# Fitting a minibinder to a greasy helix on a frog PARP protein

A phenylalanine juts from an oily helix near the end of our target, surrounded by leucines and other nonpolar side chains. The target is a PARP catalytic domain-containing protein from Anura, the frogs and toads, and the binder is a 77-residue miniprotein.

Target sequence: MARVHSHPPPTSSQPASETTWNGIMAYNRGCSLNSNDEDIWREETLPGFQEGVLYGDDMPKDGKIYEMYHGTTFLAALEIMLSGFKQSEDGMLGRGVYVTRDINKAQRYPLSDKTDQVVLKLRVNVGKVKKIDYQDHFMQKKWHQYGYDTAWVPAYCGMVNSGLEEDCVWDPRRIKVVEIAYASPQLLLQFVMIFLQLFVNS

Starting binder: MERFRVNREFAPDYDDITITGDGFLEFDEDTNTFSFLDEDDEVLFSRTLDEDDEEDRRRLRLARLVMSLYRKYEAAQ

Every structure and outcome here is a computed prediction, untested in the lab. Each step applies replacements to the running best and is compared with it.

## 1. What do R61Y and L69F do together?

Result: The pair is predicted to diminish binding, and the starting design remains the running best.

Both sit on the binder's second helix. F69 keeps the leucine's contacts with target I180 and L188 and adds Y182 and A183. Y61 packs against target M81 and hydrogen-bonds to the V177 backbone, but gives up arginine's bonds to the M81 and L82 backbones. Those may be worth more than the extra aromatic packing.

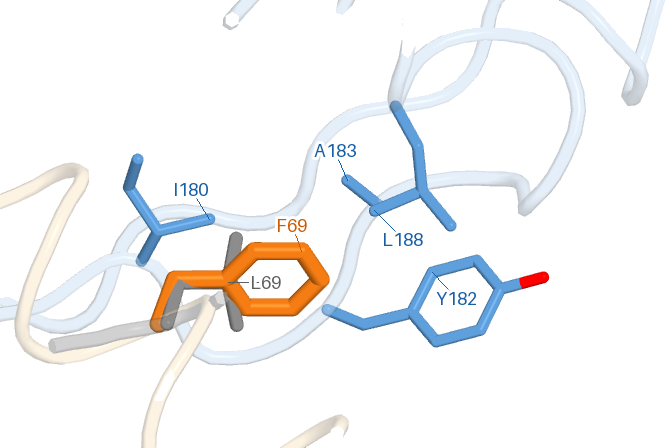
Binder replacement L69F beside target I180, Y182, A183 and L188, with the old side chain gray, the new one orange and target residues blue. The close-ups each come from a single predicted structure, whose polar contacts are dashed; a bond that most other predictions lack is treated as absent in the text.

## 2. How do F45Y, R58M and K72E fare?

Result: They are predicted to destabilize the complex severely and are dropped.

In the running best, F45 on the binder's fourth strand touches target V200. On the second helix, R58 bonds to the target's L82 backbone and K72 forms a salt bridge with its E179. The variant cannot be placed reliably, so losing these polar links is only a plausible cause.

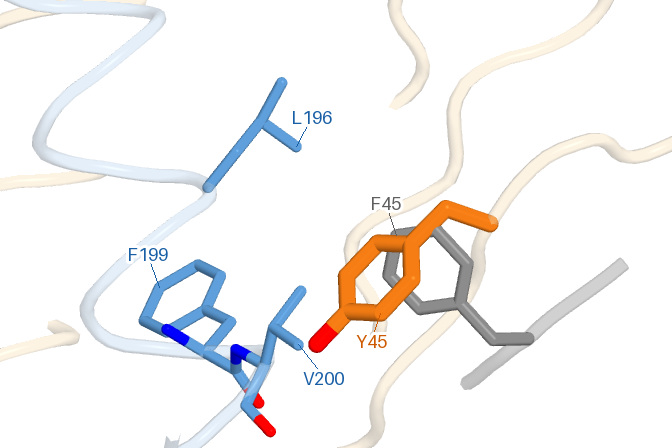
F45Y with target L196, F199 and V200.

## 3. What happens with L62V?

Result: Predicted binding is about the same, and leucine stays.

L62, on the binder's second helix, nestles among target L78, M81, L82 and F195. The shorter valine loses L78, the binder shifts, and its R59 no longer bonds to the target's L198 backbone. This hydrophobic pocket apparently tolerates a smaller occupant.

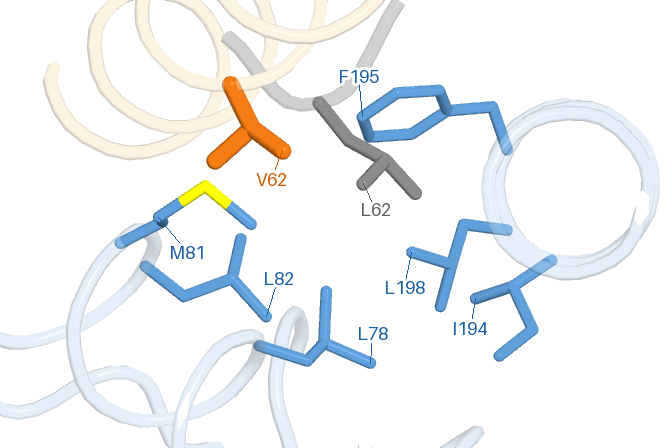
L62V among target L78, M81, L82, I194, F195 and L198.

## 4. What about F10M with F34M?

Result: The computed effect is roughly neutral, so neither is kept.

M10, in a binder loop, retains target L189 and adds M193. M34, on the third strand, meets target F195 and F199 just as phenylalanine does. Flexible, nonpolar methionine seems an adequate substitute for these rings.

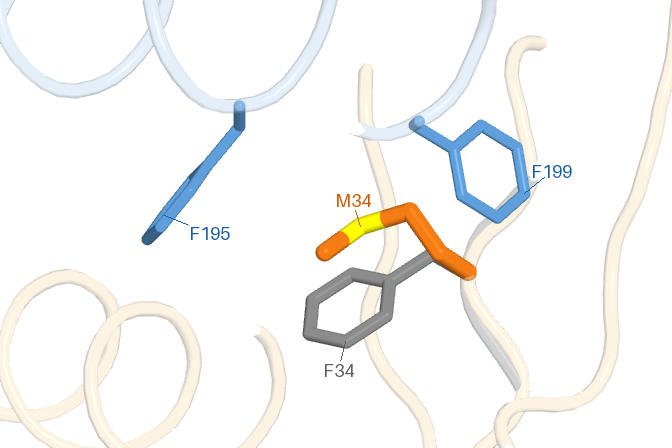
F34M next to target F195 and F199.

## 5. Where do P12A and F45L lead?

Result: The complex is predicted to be about as stable as before, and the running best stands.

Alanine at binder loop position 12 loses proline's contact with target L196, while L45 merely grazes L196, F199 and V200. Binder F10 picks up L196, perhaps compensating.

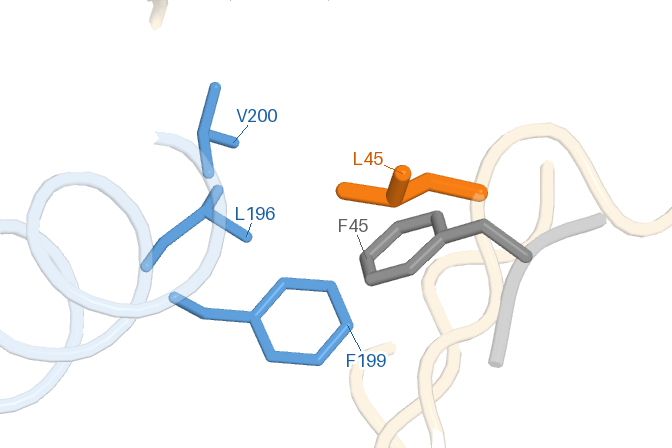
F45L near target L196, F199 and V200.

## 6. What does K72E do alone?

Result: This replacement is computed to be unfavorable and is discarded.

Binder K72 pairs with target E179 and hydrogen-bonds to the I180 backbone. Glutamate loses both interactions and sets one negative charge beside another. That likely explains the setback, and may account for part of step 2.

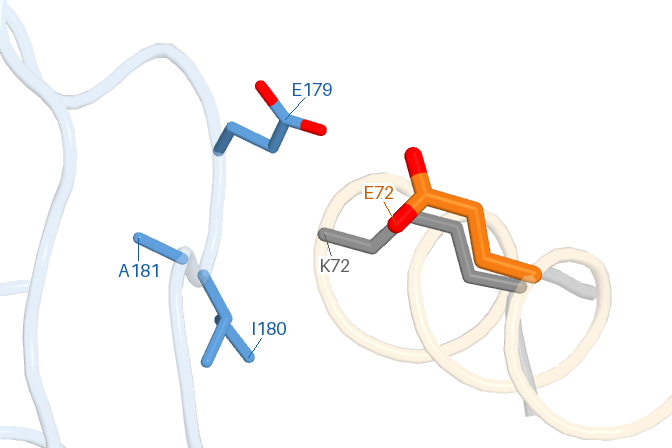
K72E facing target E179, I180 and A181.

## 7. How do S46P and K72R compare?

Result: Predicted binding hardly moves, and neither is adopted.

Binder R72 preserves the salt bridge to target E179 and the I180 backbone bond, adding a bond to the A181 backbone. On the fourth strand, P46 brushes target F199, where serine has no steady contact. Alongside step 6, this suggests that either positive side chain suits position 72.

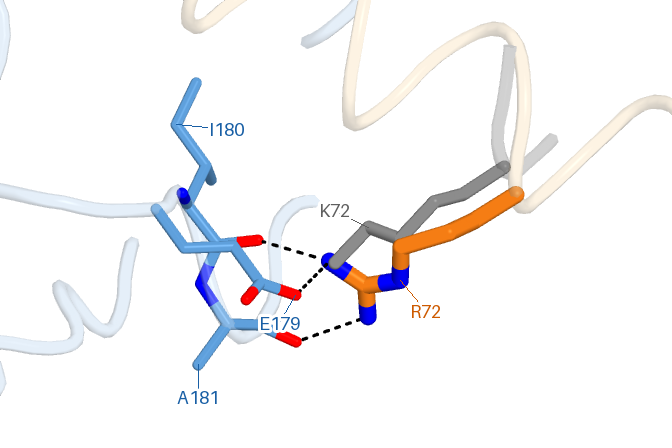
K72R with target E179, I180 and A181.

## 8. What follows from L25V, R58E and R61K?

Result: Together they are predicted to destabilize the complex, so all are set aside.

On the binder's second strand, V25 loses leucine's packing against target F195 and L196 and only skims V192. Neither E58 nor K61 reproduces the arginines' bonds to the target backbone around M81 and L82, and the binder shifts. Arginine's long reach and multiple hydrogen-bond donors may matter here, though the lost packing could too.

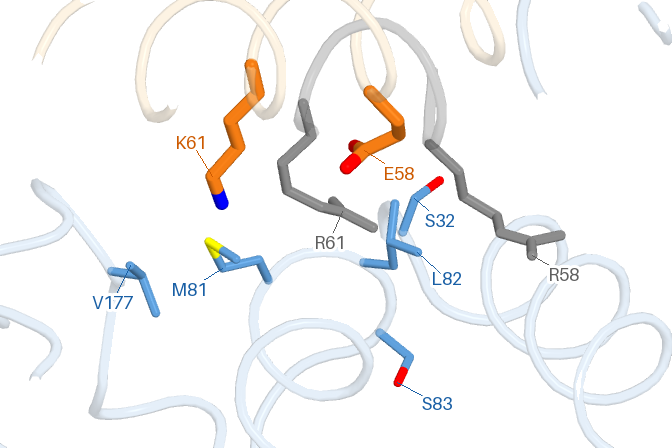
R58E and R61K near target S32, M81, L82, S83 and V177.

## 9. What do F45L, L65A and Y73H bring?

Result: The combination is computed to be unfavorable and is not retained.

L65, on the binder's second helix, spans target M81 and the strand from V177 to I180, whereas alanine reaches only I180. H73 keeps tyrosine's contacts with target P185 and L188 and adds S184 and an A183 backbone bond, while L45 trades V200 for F199. The binder moves and loses other hydrogen bonds. The space left at 65 is a likely culprit, but is not tested alone.

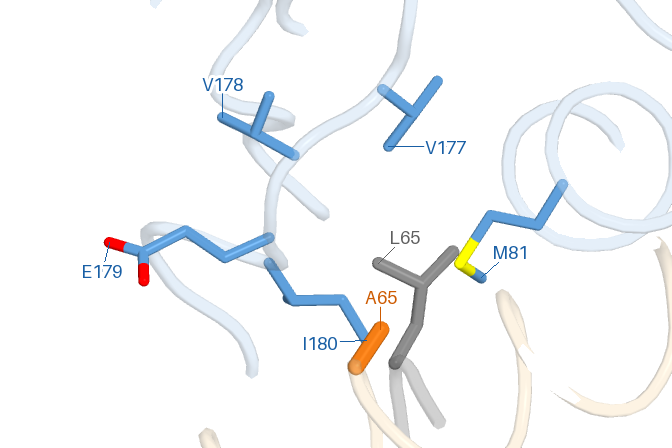
L65A against target M81, V177, V178, E179 and I180.

## 10. What is the effect of E55K and R59M?

Result: The pair is predicted to boost binding and becomes the running best.

Both lie on the binder's second helix, where neither version of residue 55 steadily touches the target. M59 gives up arginine's bond to the target's L198 backbone and its S202 contact, packing instead against F195, L198 and F199. A nonpolar chain plausibly suits this oily patch better, although the charge reversal at 55 may contribute.

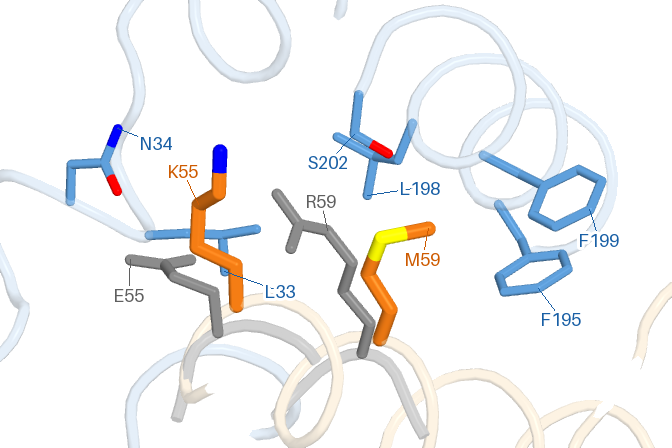
R59M and E55K with target L33, N34, F195, L198, F199 and S202.

## 11. How do F45H and R47Y play out?

Result: These replacements are predicted to stabilize the complex, and both carry forward.

On the binder's fourth strand, H45 keeps target F199 but releases V200. Y47 exchanges arginine's hydrogen bond to target S202 for packing on L198, while retaining F199. As the binder shifts, its L25 reaches F199 and M59 leaves it. Again, trading a charge for packing beside this helix may help.

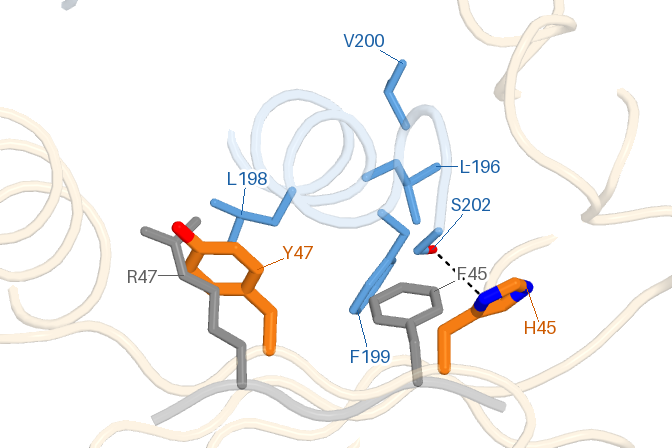
R47Y and F45H beside target L196, L198, F199, V200 and S202.

## 12. What comes of H45F, S46M and M59L?

Result: A large drop in binding is predicted, so the step 11 design stays.

Binder L59 keeps methionine's partners, target F195 and L198, and M46 finds no steady contact. F45 loses histidine's packing on F199 and only grazes L196. The binder shifts, its L25 leaving F199 as L49 arrives. These changes do not readily explain so large a loss.

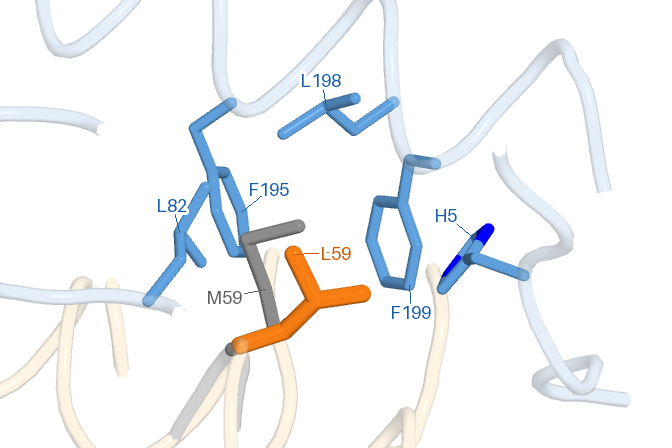
M59L with target H5, L82, F195, L198 and F199.

## 13. What does I17V change?

Result: The replacement is computed to be essentially neutral and is not taken up here.

On the binder's first helix, isoleucine touches target L196 and V200. Valine, one carbon smaller, keeps only V200, suggesting that the other contact is dispensable.

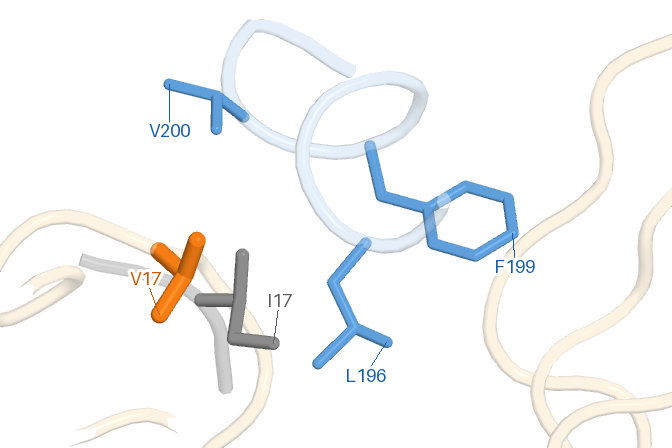
I17V near target L196, F199 and V200.

## 14. How do S35N, Y47F and Y73P turn out?

Result: The trio is computed to be strongly unfavorable and is dropped.

In the running best, binder S35 grazes target F199 from the third strand, Y47 packs on L198 and F199, and Y73 contacts A183, P185 and L188. No trustworthy arrangement emerges for the variant. Proline removes the ring at 73 and may disrupt the second helix, but blame cannot be assigned.

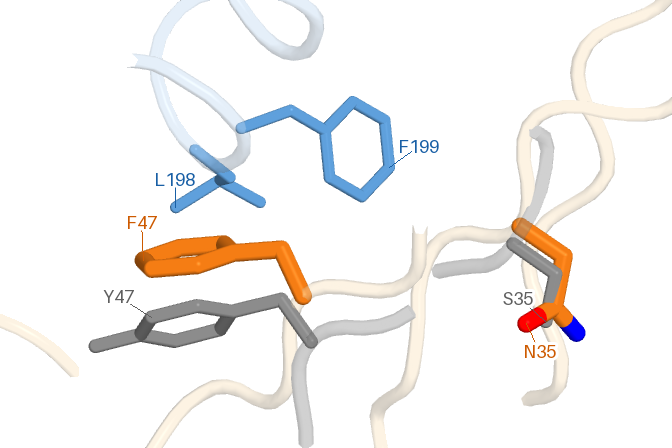
Y47F and S35N, overlaid on the earlier design's pose, with target L198 and F199.

## 15. What about Y14G with I17V?

Result: Predicted binding stays about level, leaving the running best unchanged.

Glycine in the binder's first helix loses tyrosine's packing on target M193 and L196 and its M193 backbone bond. V17 again keeps only V200. Binder R8 and F10 pick up M193 and L196, respectively, which may offset the loss.

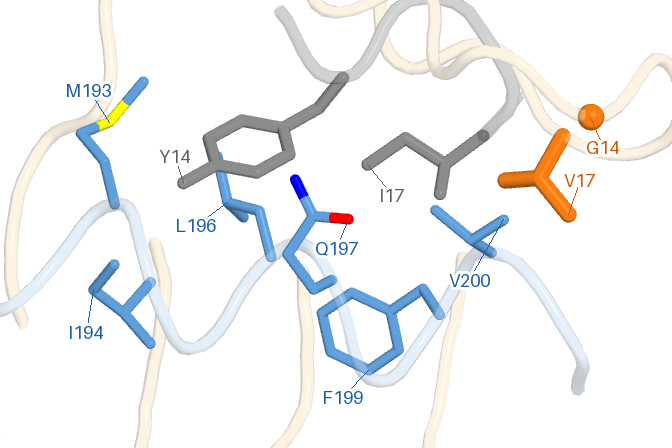
I17V and Y14G with target M193, I194, L196, Q197, F199 and V200.

## 16. What happens with D15L?

Result: This replacement is predicted to boost binding, giving a new running best.

Aspartate on the binder's first helix has no steady target contact, while leucine packs against M193, I194 and Q197. The binder shifts, and its Y14 leaves target L196 for T19 and a backbone bond with W21. Offering a nonpolar group to a largely greasy surface probably helps, though the rearrangement may too.

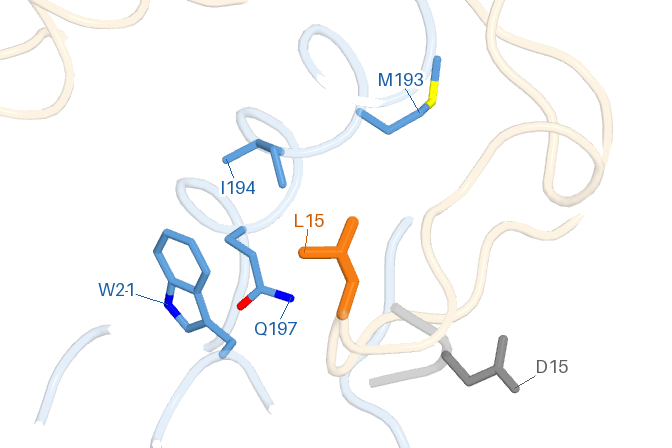
D15L beside target W21, M193, I194 and Q197.

## 17. What do A11L, I17V and L62M do together?

Result: They are predicted to stabilize the complex and are all kept.

In the binder loop, alanine only grazes target M193, whereas L11 packs on L196. M62 retains all of leucine's partners and adds target F191 and I194, perhaps because its flexible chain reaches further. V17 loses isoleucine's contacts with target V4, H7 and L196, and the binder shifts again. The added packing probably outweighs the losses, but no replacement earns sole credit.

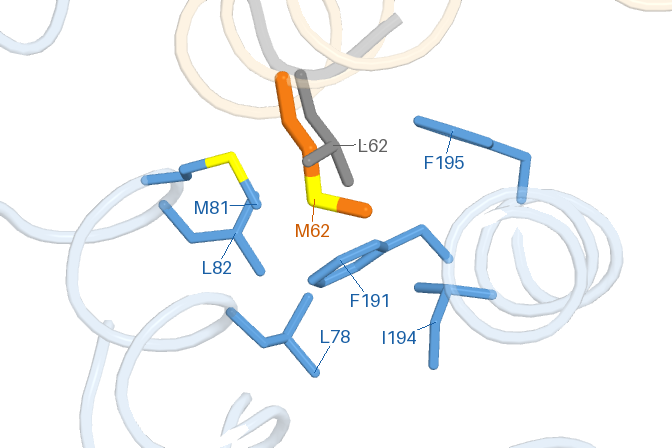
L62M among target L78, M81, L82, F191, I194 and F195.

## What this target wants

The step 17 design is the overall best, carrying A11L, D15L, I17V, F45H, R47Y, E55K, R59M and L62M. It is predicted to bind far better than the start, with a confidently modelled interface.

Final binder: MERFRVNREFLPDYLDVTITGDGFLEFDEDTNTFSFLDEDDEVLHSYTLDEDDEKDRRMLRMARLVMSLYRKYEAAQ

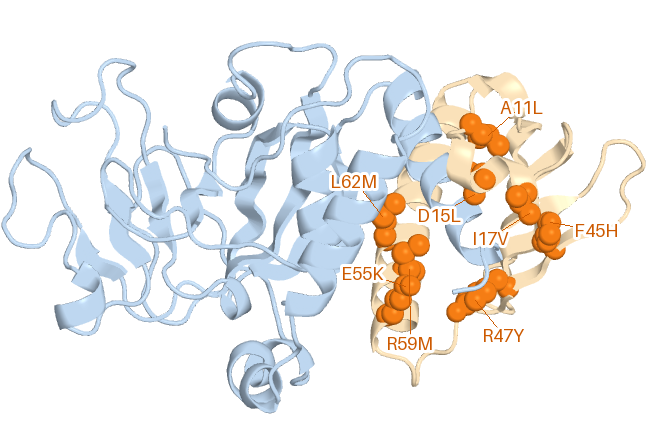
The final complex, with the target pale blue, the binder pale orange and side chains that differ from the start as orange spheres.

The predictions favor broad nonpolar coverage of the target helix from F191 to F199. Binder L11, L15 and L25 cover L196, while F34, H45 and Y47 gather around F199. Methionines at binder positions 59 and 62 both meet target F195, and L65, L69 and Y73 extend the packing toward I180 and L188.

At the edges, the predictions favor a positive side chain at binder position 72, opposite target E179, and keeping binder R58 and R61 against the backbone around target L82. Avoid a negative charge at 72. Alanine at 65 and proline at 73 also look risky, though each appears only alongside other replacements.